Design review: a three-helix minibinder for an HPt domain protein

The target is the HPt domain-containing protein from Magnetofaba australis, and the sequence used here may be only one domain of it.

Target sequence: MQFFDFEDFAMSDIERANIEARIDEEVARDLLGAVGRRVFEDLLGRFEQSVDEGVAEIEQMAHEARWRDCAARLHRMAGGAEQFGMVAMAARARELDHQTHDGSAWSILAPELAALKHGADDDLKTLRALASLLAPQ

Starting binder, 68 residues: SEIVRLLREPRNATSPARARRALEQILALARAMRSDFGEVLIEVATEDYPHVLERIARDARTGRGRRR

Structure prediction before any mutation:
């Protein structure tokens, strides 16, 4: 067998496992089918902006020691992520929601927020790729 | 989920009136969700509402093949 077949198999398995761990493809396909590709991509772009704004809001509220407001914002982010099938992001946001409920230190929250945003950006790229593959224009 | 099920209704609507009612139900549920998804869905519908209705009506005609 060819070297490329072995390498393609290994890369495909790793890529597939990562997607399965972070994204519930059935949920994403269901939403994409319901609204179509153009609306799906519009929703993704606005959610991306919402995540950027939410992280900035949480940073500001954390500096003001408004921990319940941070938790509430994380709760809304988790609910948003869930509807796109971004199960890893939703789980992480819920975990942070619980951690901030009793006033976690900023030194703990800051790297977790950065990781949340980075993971969300990657997942949104994956969802755009899935939309392109499953509903070509 | 309930919101995703409602989101199918405009694309499957047999008339503009059904599509409009479905969009109004979607907006009501999006407001009730109190989540970032509900918020971005409201933004899409509010900014593009006339075009969304026109597109849904157009899709219903071409998708069904019977409305000329």
């Amino acid at each position: 067998m060819q070297f490329f077949d072995f390498e393609d198999f290994a890369m495909s398995d790793i890529e597939r496992a990562n997607i399965e761990a972070r994204i519930d493809e059935e949920v994403a396909r269901d939403l994409l089918g319901a609204v179509g590709r153009r609306v799906f991509e519009d929703l993704l772009g606005r959610f991306e902006q919402s995540v950027d704004e939410g992280v900035a809001e949480i940073e500001q509220m954390a500096h003001e020691a408004r921990w319940r407001d941070c938790a509430a914002r994380l709760h809304r982010m988790a609910g948003g992520a869930e509807q796109f099938g971004m199960v890893a992001m939703a789980a992480r946001a819920r975990e942070l929601d619980h951690q901030t409920h009793d006033g976690s230190a900023w030194s703990i929250l800051a790297p977790e927020l950065a990781a949340l945003k980075h993971g969300a950006d990657d997942d949104l790229k994956t969802l755009r790729a899935l939309a392109s593959l499953l509903a070509p224009q | 989920s309930e919101i995703v099920r409602l989101l199918r209704e405009p694309r499957n609507a047999t008339s503009p009136a059904r599509a409009r009612r479905a969009l109004e139900q979607i907006l009501a549920l999006a407001r009730a969700m109190r989540s970032d998804f509900g918020e971005v869905l409201i933004e899409v519908a509010t900014e593009d509402y006339p075009h969304v209705l026109e597109r849904i009506a157009r899709d219903a005609r071409t998708g069904r093949g019977r409305r000329r």

HPt domains are best known for passing phosphate groups along bacterial signalling chains. The site on this one is mostly helical. One side is largely nonpolar, with L31, A34, V35, Q83 and F84. The other carries the basic residues R38, R46, R73 and R76 around L43, F47 and S50, with acidic D30 and D42 at the edges. The binder covers it with helix 1 (V4, L7, R8, R11), a loop at positions 34 and 35, and helix 3 (D36 to E48). At the start, binder D36 pairs with target R73 and hydrogen-bonds to S50, F37 sits against L31, Q83 and F84, and E43 and E47 pair with R46.

Structures and binding outcomes alike are computed, not measured, and any of them could be mistaken.

1. The first variant makes one change, S to N at position 35, in the loop before helix 3. Predicted binding is improved, and N35 enters the current lead. S35 touches only target G79, whereas N35 rests against both G79 and R76. Binder D36 loses some packing on R76 in exchange. The larger polar side chain probably helps by covering more of this spot.

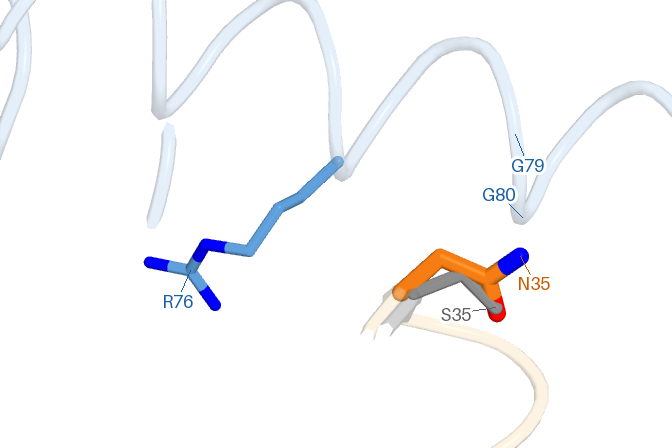
Close-up of S to N at position 35, with target residues R76, G79 and G80. Each close-up shows one of several predicted models, with close polar atoms joined by dashes; the discussion ignores those that don't recur across predictions.

2. Two changes come together on helix 3: V to M at position 40 and L to F at position 41. Predicted binding is reduced, so the lead stands. M40 keeps V40's contact with target R46 and adds F47 and F84, while F41 stays on L43 as L41 did. Across the interface, binder R11 loses its hydrogen bonds to the backbone of G33 and A34. Bulkier side chains may be shifting helix 1, but the pair cannot be separated.

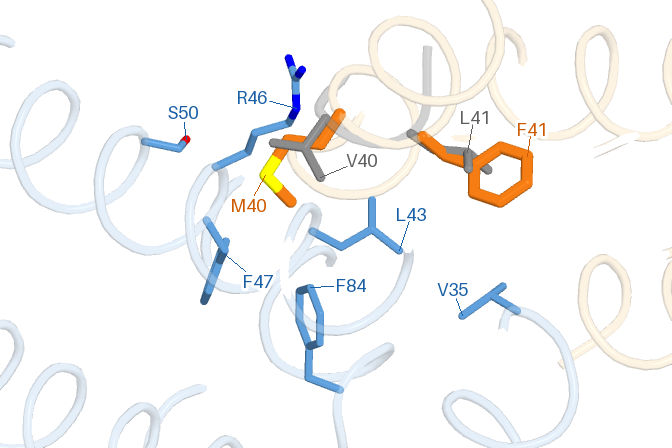
Close-up of V to M at position 40 and L to F at position 41, with target residues V35, L43, R46, F47, S50 and F84.

3. Here R becomes D at position 11, V becomes R at position 40 and E becomes L at position 43. The result is a large predicted loss of binding, and the lead is kept. The model offers no dependable placement, so only the contacts at stake can be described: R11's hydrogen bonds to the backbone of G33 and A34, V40's packing on R46, and E43's salt bridge with R46. Adding a positive charge near target R46 while removing a negative one is a likely part of the problem, though three changes share the blame.

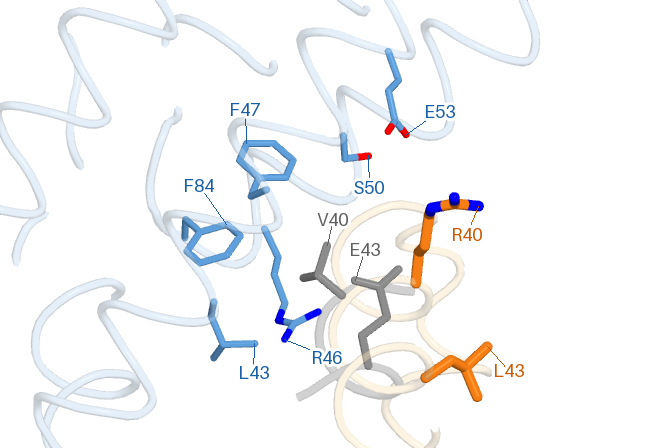
V to R at position 40 and E to L at position 43, laid onto the earlier design's pose, with target residues L43, R46, F47, S50, E53 and F84.

4. This variant combines R to K at position 11 with E to R at position 39. Predicted binding is unchanged, and the lead stays as it is. K11 makes only slight contact with G33 and A34, where R11 had hydrogen bonds to their backbone. On helix 3, E39's salt bridge with target R76 gives way to one between R39 and target E53, with R39 now close to the like-charged R73. One charge pair replacing another may explain the even result.

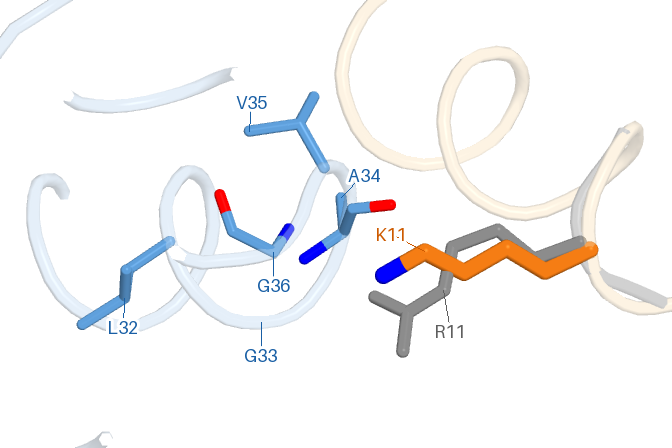
Close-up of R to K at position 11, with target residues L32, G33, A34, V35 and G36.

5. A single change, V to I at position 4 near the start of helix 1, leaves predicted binding unchanged. It is not carried forward. I4 touches D30 and L31 just as V4 does, and binder V44 gains a contact with R46. The two side chains are both nonpolar and close in size, which fits the flat result.

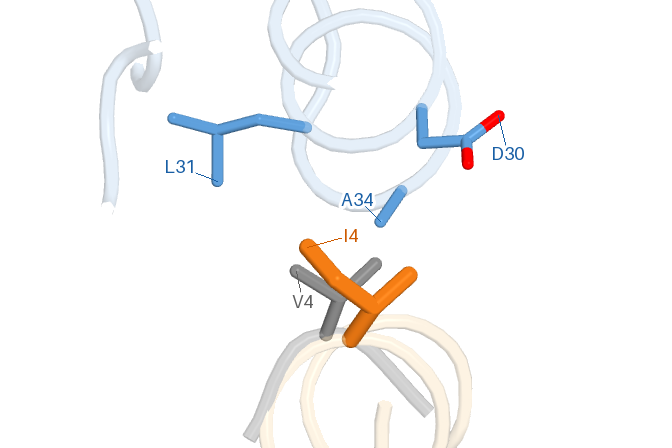
Close-up of V to I at position 4, with target residues D30, L31 and A34.

6. L to I at position 7, one helical turn further along, comes out with reduced predicted binding, and L7 remains in the lead. The residue's own contacts do not explain this: I7 keeps V35 and adds A34. Elsewhere, R11's hydrogen bond to the backbone of G33 is replaced by one to V35, and binder L41 loses target L43. The branched side chain may sit less well here, but that is only a guess.

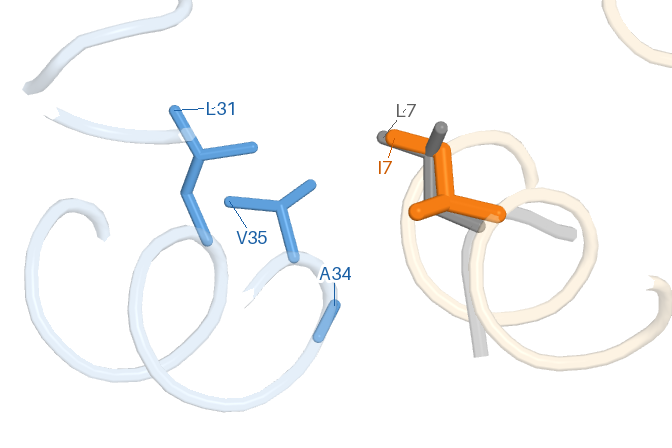
Close-up of L to I at position 7, with target residues L31, A34 and V35.

7. At position 8, R is changed to F. Predicted binding is reduced, and the change is dropped. Both side chains pack on target A34, so the local contact survives, while L41 loses L43 and V44 loses D42. R8 paired with target D30 in the starting design, although that bridge is absent from the lead. A positive charge may still suit this acidic neighbour better than an aromatic ring does.

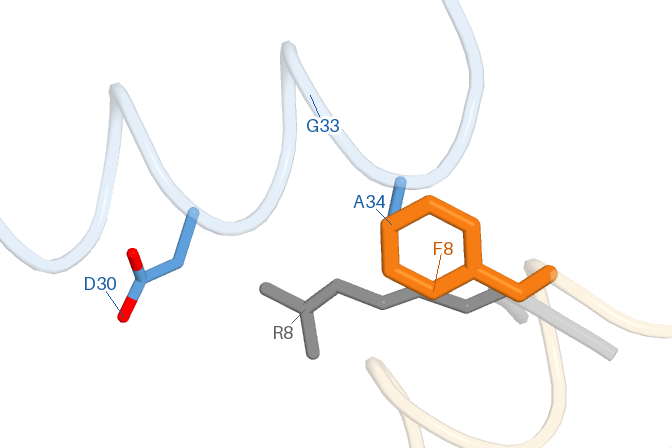
Close-up of R to F at position 8, with target residues D30, G33 and A34.

8. Three changes arrive at once: R to H at position 8, R to E at position 11 and N to V at position 35. Predicted binding is sharply reduced and the lead holds. With no reliable pose, the new contacts are unknown. The old ones were R8 on A34, R11 hydrogen-bonded to the backbone of G33 and A34, and N35 on R76 and G79. Losing R11's hydrogen bonds is unlikely to be the whole story, since K11 lacked them at no predicted cost in a paired variant. The cause stays open.

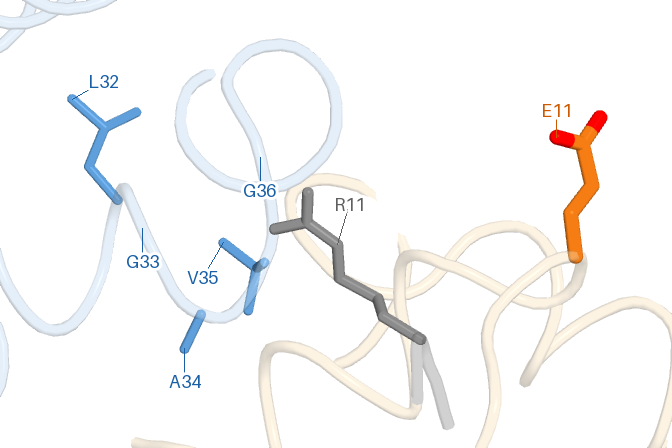
R to E at position 11, laid onto the earlier design's pose, with target residues L32, G33, A34, V35 and G36.

9. Changing R to F at position 11, alone this time, leaves predicted binding unchanged, and R11 is retained. F11 gives up the hydrogen bonds to the backbone of G33 and A34 and packs on V35 instead, while L41 loses L43. A nonpolar contact with valine seems to make up for the lost polar ones.

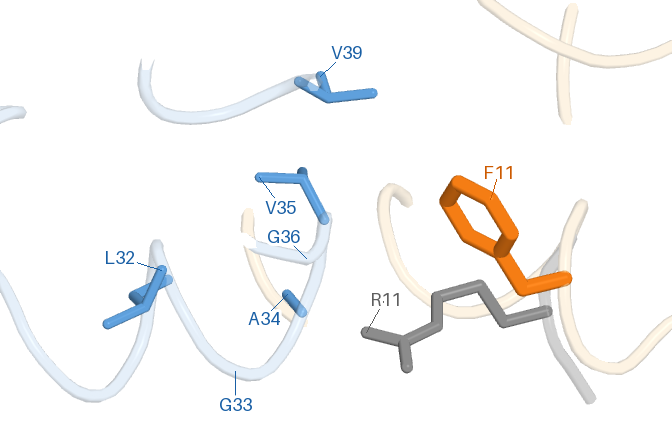
Close-up of R to F at position 11, with target residues L32, G33, A34, V35, G36 and V39.

10. This variant joins V to I at position 4, P to L at position 10 and R to A at position 34. Predicted binding is improved, and all three changes enter the lead. I4 now touches L31 and A34 instead of D30 and L31. Position 10 has no lasting target contact before or after, and position 34 only grazes R76 either way. V to I was neutral alone, so the gain may lie with the other two changes or with the combination. Removing a positive charge near target R76 is one plausible benefit, but the contacts do not settle it.

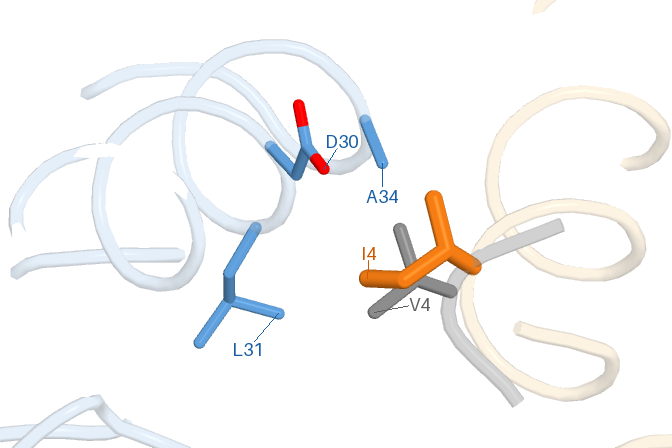
Close-up of V to I at position 4, with target residues D30, L31 and A34.

11. N to T at position 35 is paired with V to M at position 40. The prediction is a large loss of binding, so neither is kept. T35 holds G79 but loses R76. M40 again reaches F47 and F84 as well as R46, yet the extra contacts bring no visible benefit. D36 also loses a salt bridge with R76, and F37 loses G80. The smaller T35 may cover the loop site less well, but its share cannot be separated from that of M40.

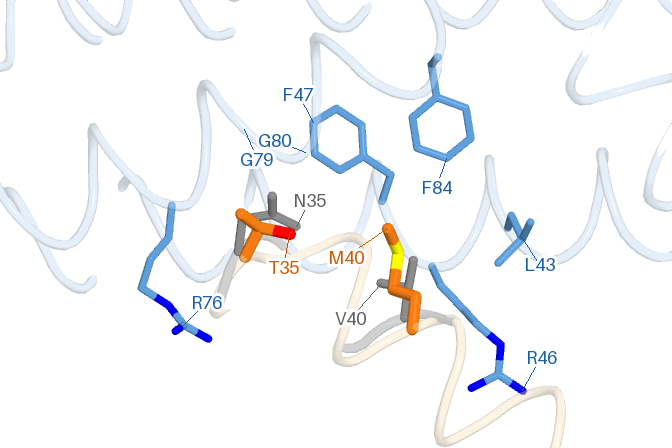
Close-up of V to M at position 40 and N to T at position 35, with target residues L43, R46, F47, R76, G79, G80 and F84.

12. L to F at position 7 and D to F at position 36 are tried together. Predicted binding falls sharply, and the lead is unchanged. No trustworthy pose is available. In the lead, D36 forms salt bridges with R73 and R76, a hydrogen bond to S50 and packing on F47 and M77. Phenylalanine has no charge to offer those two arginines, which probably matters, though F7 may contribute too.

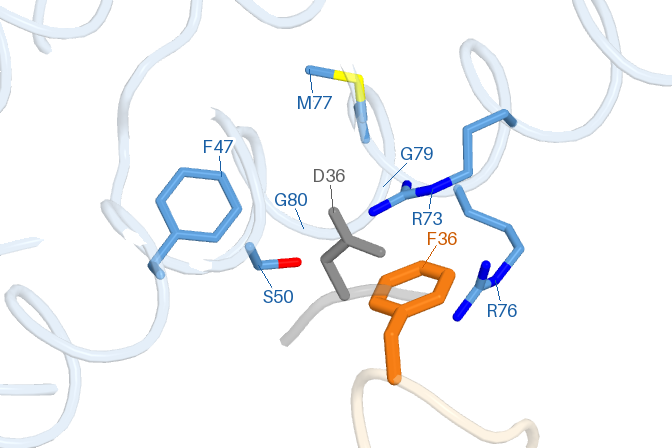
D to F at position 36, laid onto the earlier design's pose, with target residues F47, S50, R73, R76, M77, G79 and G80.

13. The next variant has L to F at position 7, D to N at position 36 and V to Y at position 44. It too shows a large predicted loss of binding and is set aside. N36 keeps F47, the hydrogen bond to S50 and the backbone pairing with R76, but not the salt bridges with R73 and R76. F7 packs on A34 and V35, and Y44 trades R46 for V39 while holding L43. Losing the negative charge at 36 is a reasonable suspect, but not an isolated one.

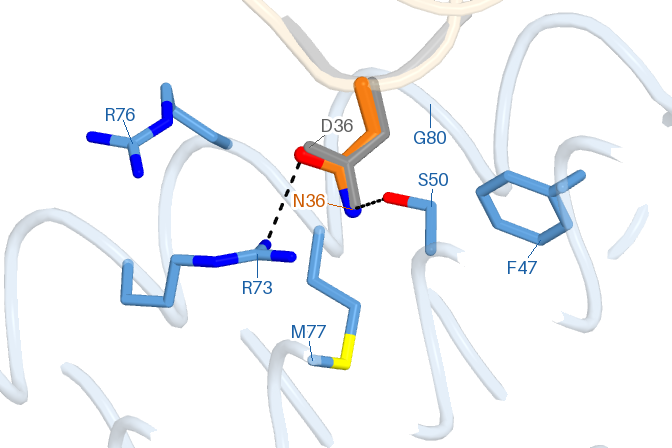
Close-up of D to N at position 36, with target residues F47, S50, R73, R76, M77 and G80.

14. Two changes follow: I back to V at position 4, and D to E at position 48 on helix 3. Predicted binding is improved, and both join the lead. V4 touches only D30, where I4 had L31 and A34. E48 keeps the salt bridge with target R38 and adds packing on V39. Because V and I were interchangeable at position 4 when tested alone, the longer acid at 48 is the likelier source of the gain, though the pair was not split.

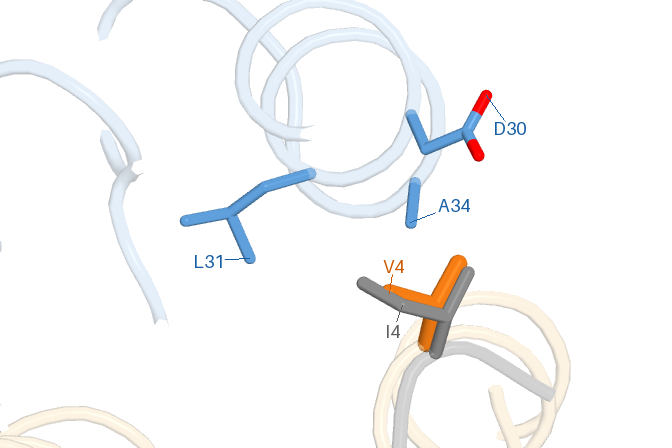
Close-up of I to V at position 4, with target residues D30, L31 and A34.

15. M to H at position 33, at the end of helix 2, is combined with V to Y at position 44. Predicted binding is sharply reduced, and the lead stays put. M33 only brushes Q83, and H33 has no lasting contact at all. Y44 again swaps R46 for V39, and E48 loses its salt bridge with R38. The bulky tyrosine may disturb that charge pair, but H33 is changed at the same time.

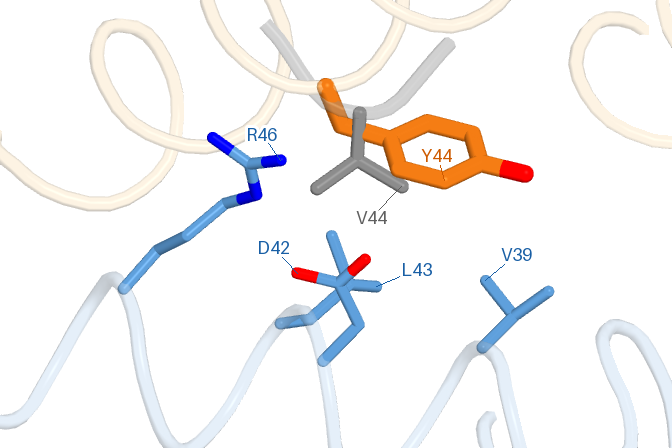
Close-up of V to Y at position 44, with target residues V39, D42, L43 and R46.

16. The last variant changes F to Y at position 37, early in helix 3. Predicted binding is reduced, and F37 remains. Y37 still packs on G80, Q83 and F84 but loses L31, even as V4 gains L31, M33 gains Q83 and V40 gains L43. Tyrosine's added polar group is probably a poor match for this largely nonpolar pocket.

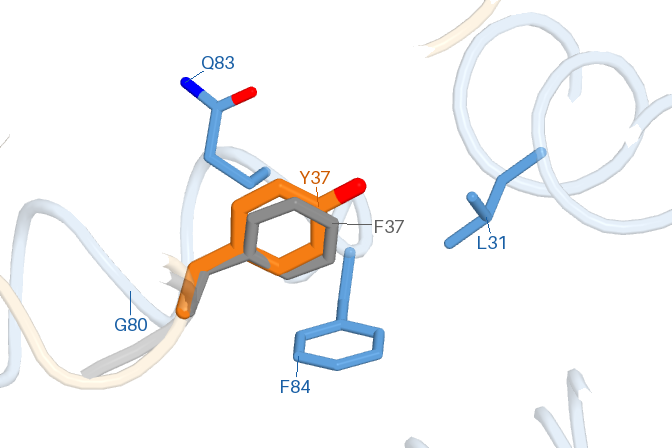
Close-up of F to Y at position 37, with target residues L31, G80, Q83 and F84.

The best design overall is therefore the lead set by variant 14. It differs from the start by L10, A34, N35 and E48, with position 4 back to V, and its predicted binding is far better than that of the starting design.

Final binder: SEIVRLLRELRNATSPARARRALEQILALARAMANDFGEVLIEVATEEYPHVLERIARDARTGRGRRR

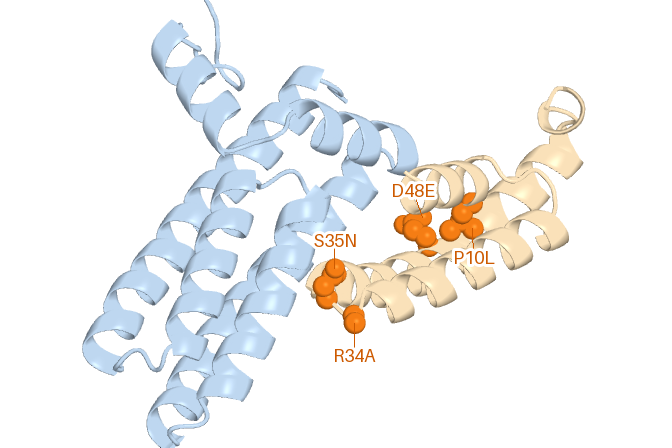
The whole final complex, with the target in pale blue, the binder in pale orange and the side chains that differ from the start as orange spheres.

What this target wants from a binder, as far as the predictions go, is acid on helix 3 facing its arginines. D36 meets R73, E43 and E47 meet R46, and E48 meets R38. Both variants that removed the acid at 36 lost heavily, as did the one that removed it at 43, though always alongside other changes. Position 39 looks more forgiving, since R39 was tolerated together with K11.

Between those charges, the predictions favor a purely nonpolar aromatic at 37, where tyrosine alone was worse. They also favor compact V at 40 and 44: M40 and Y44 each appeared in two losing combinations, and neither was tested alone. Extra contacts from a larger side chain were no guarantee of a gain.

On helix 1, leucine is favored at 7 and arginine at 8, each over the one alternative tried singly. Position 4 accepts V or I. Position 11 accepts R or F, and K in a pair, but both variants with an acid there lost heavily, so an acid is best avoided until tested alone. In the loop, N at 35 beats S, while T and V appeared only in losing combinations. L10 and A34 belong to a winning set, and their separate value remains unknown.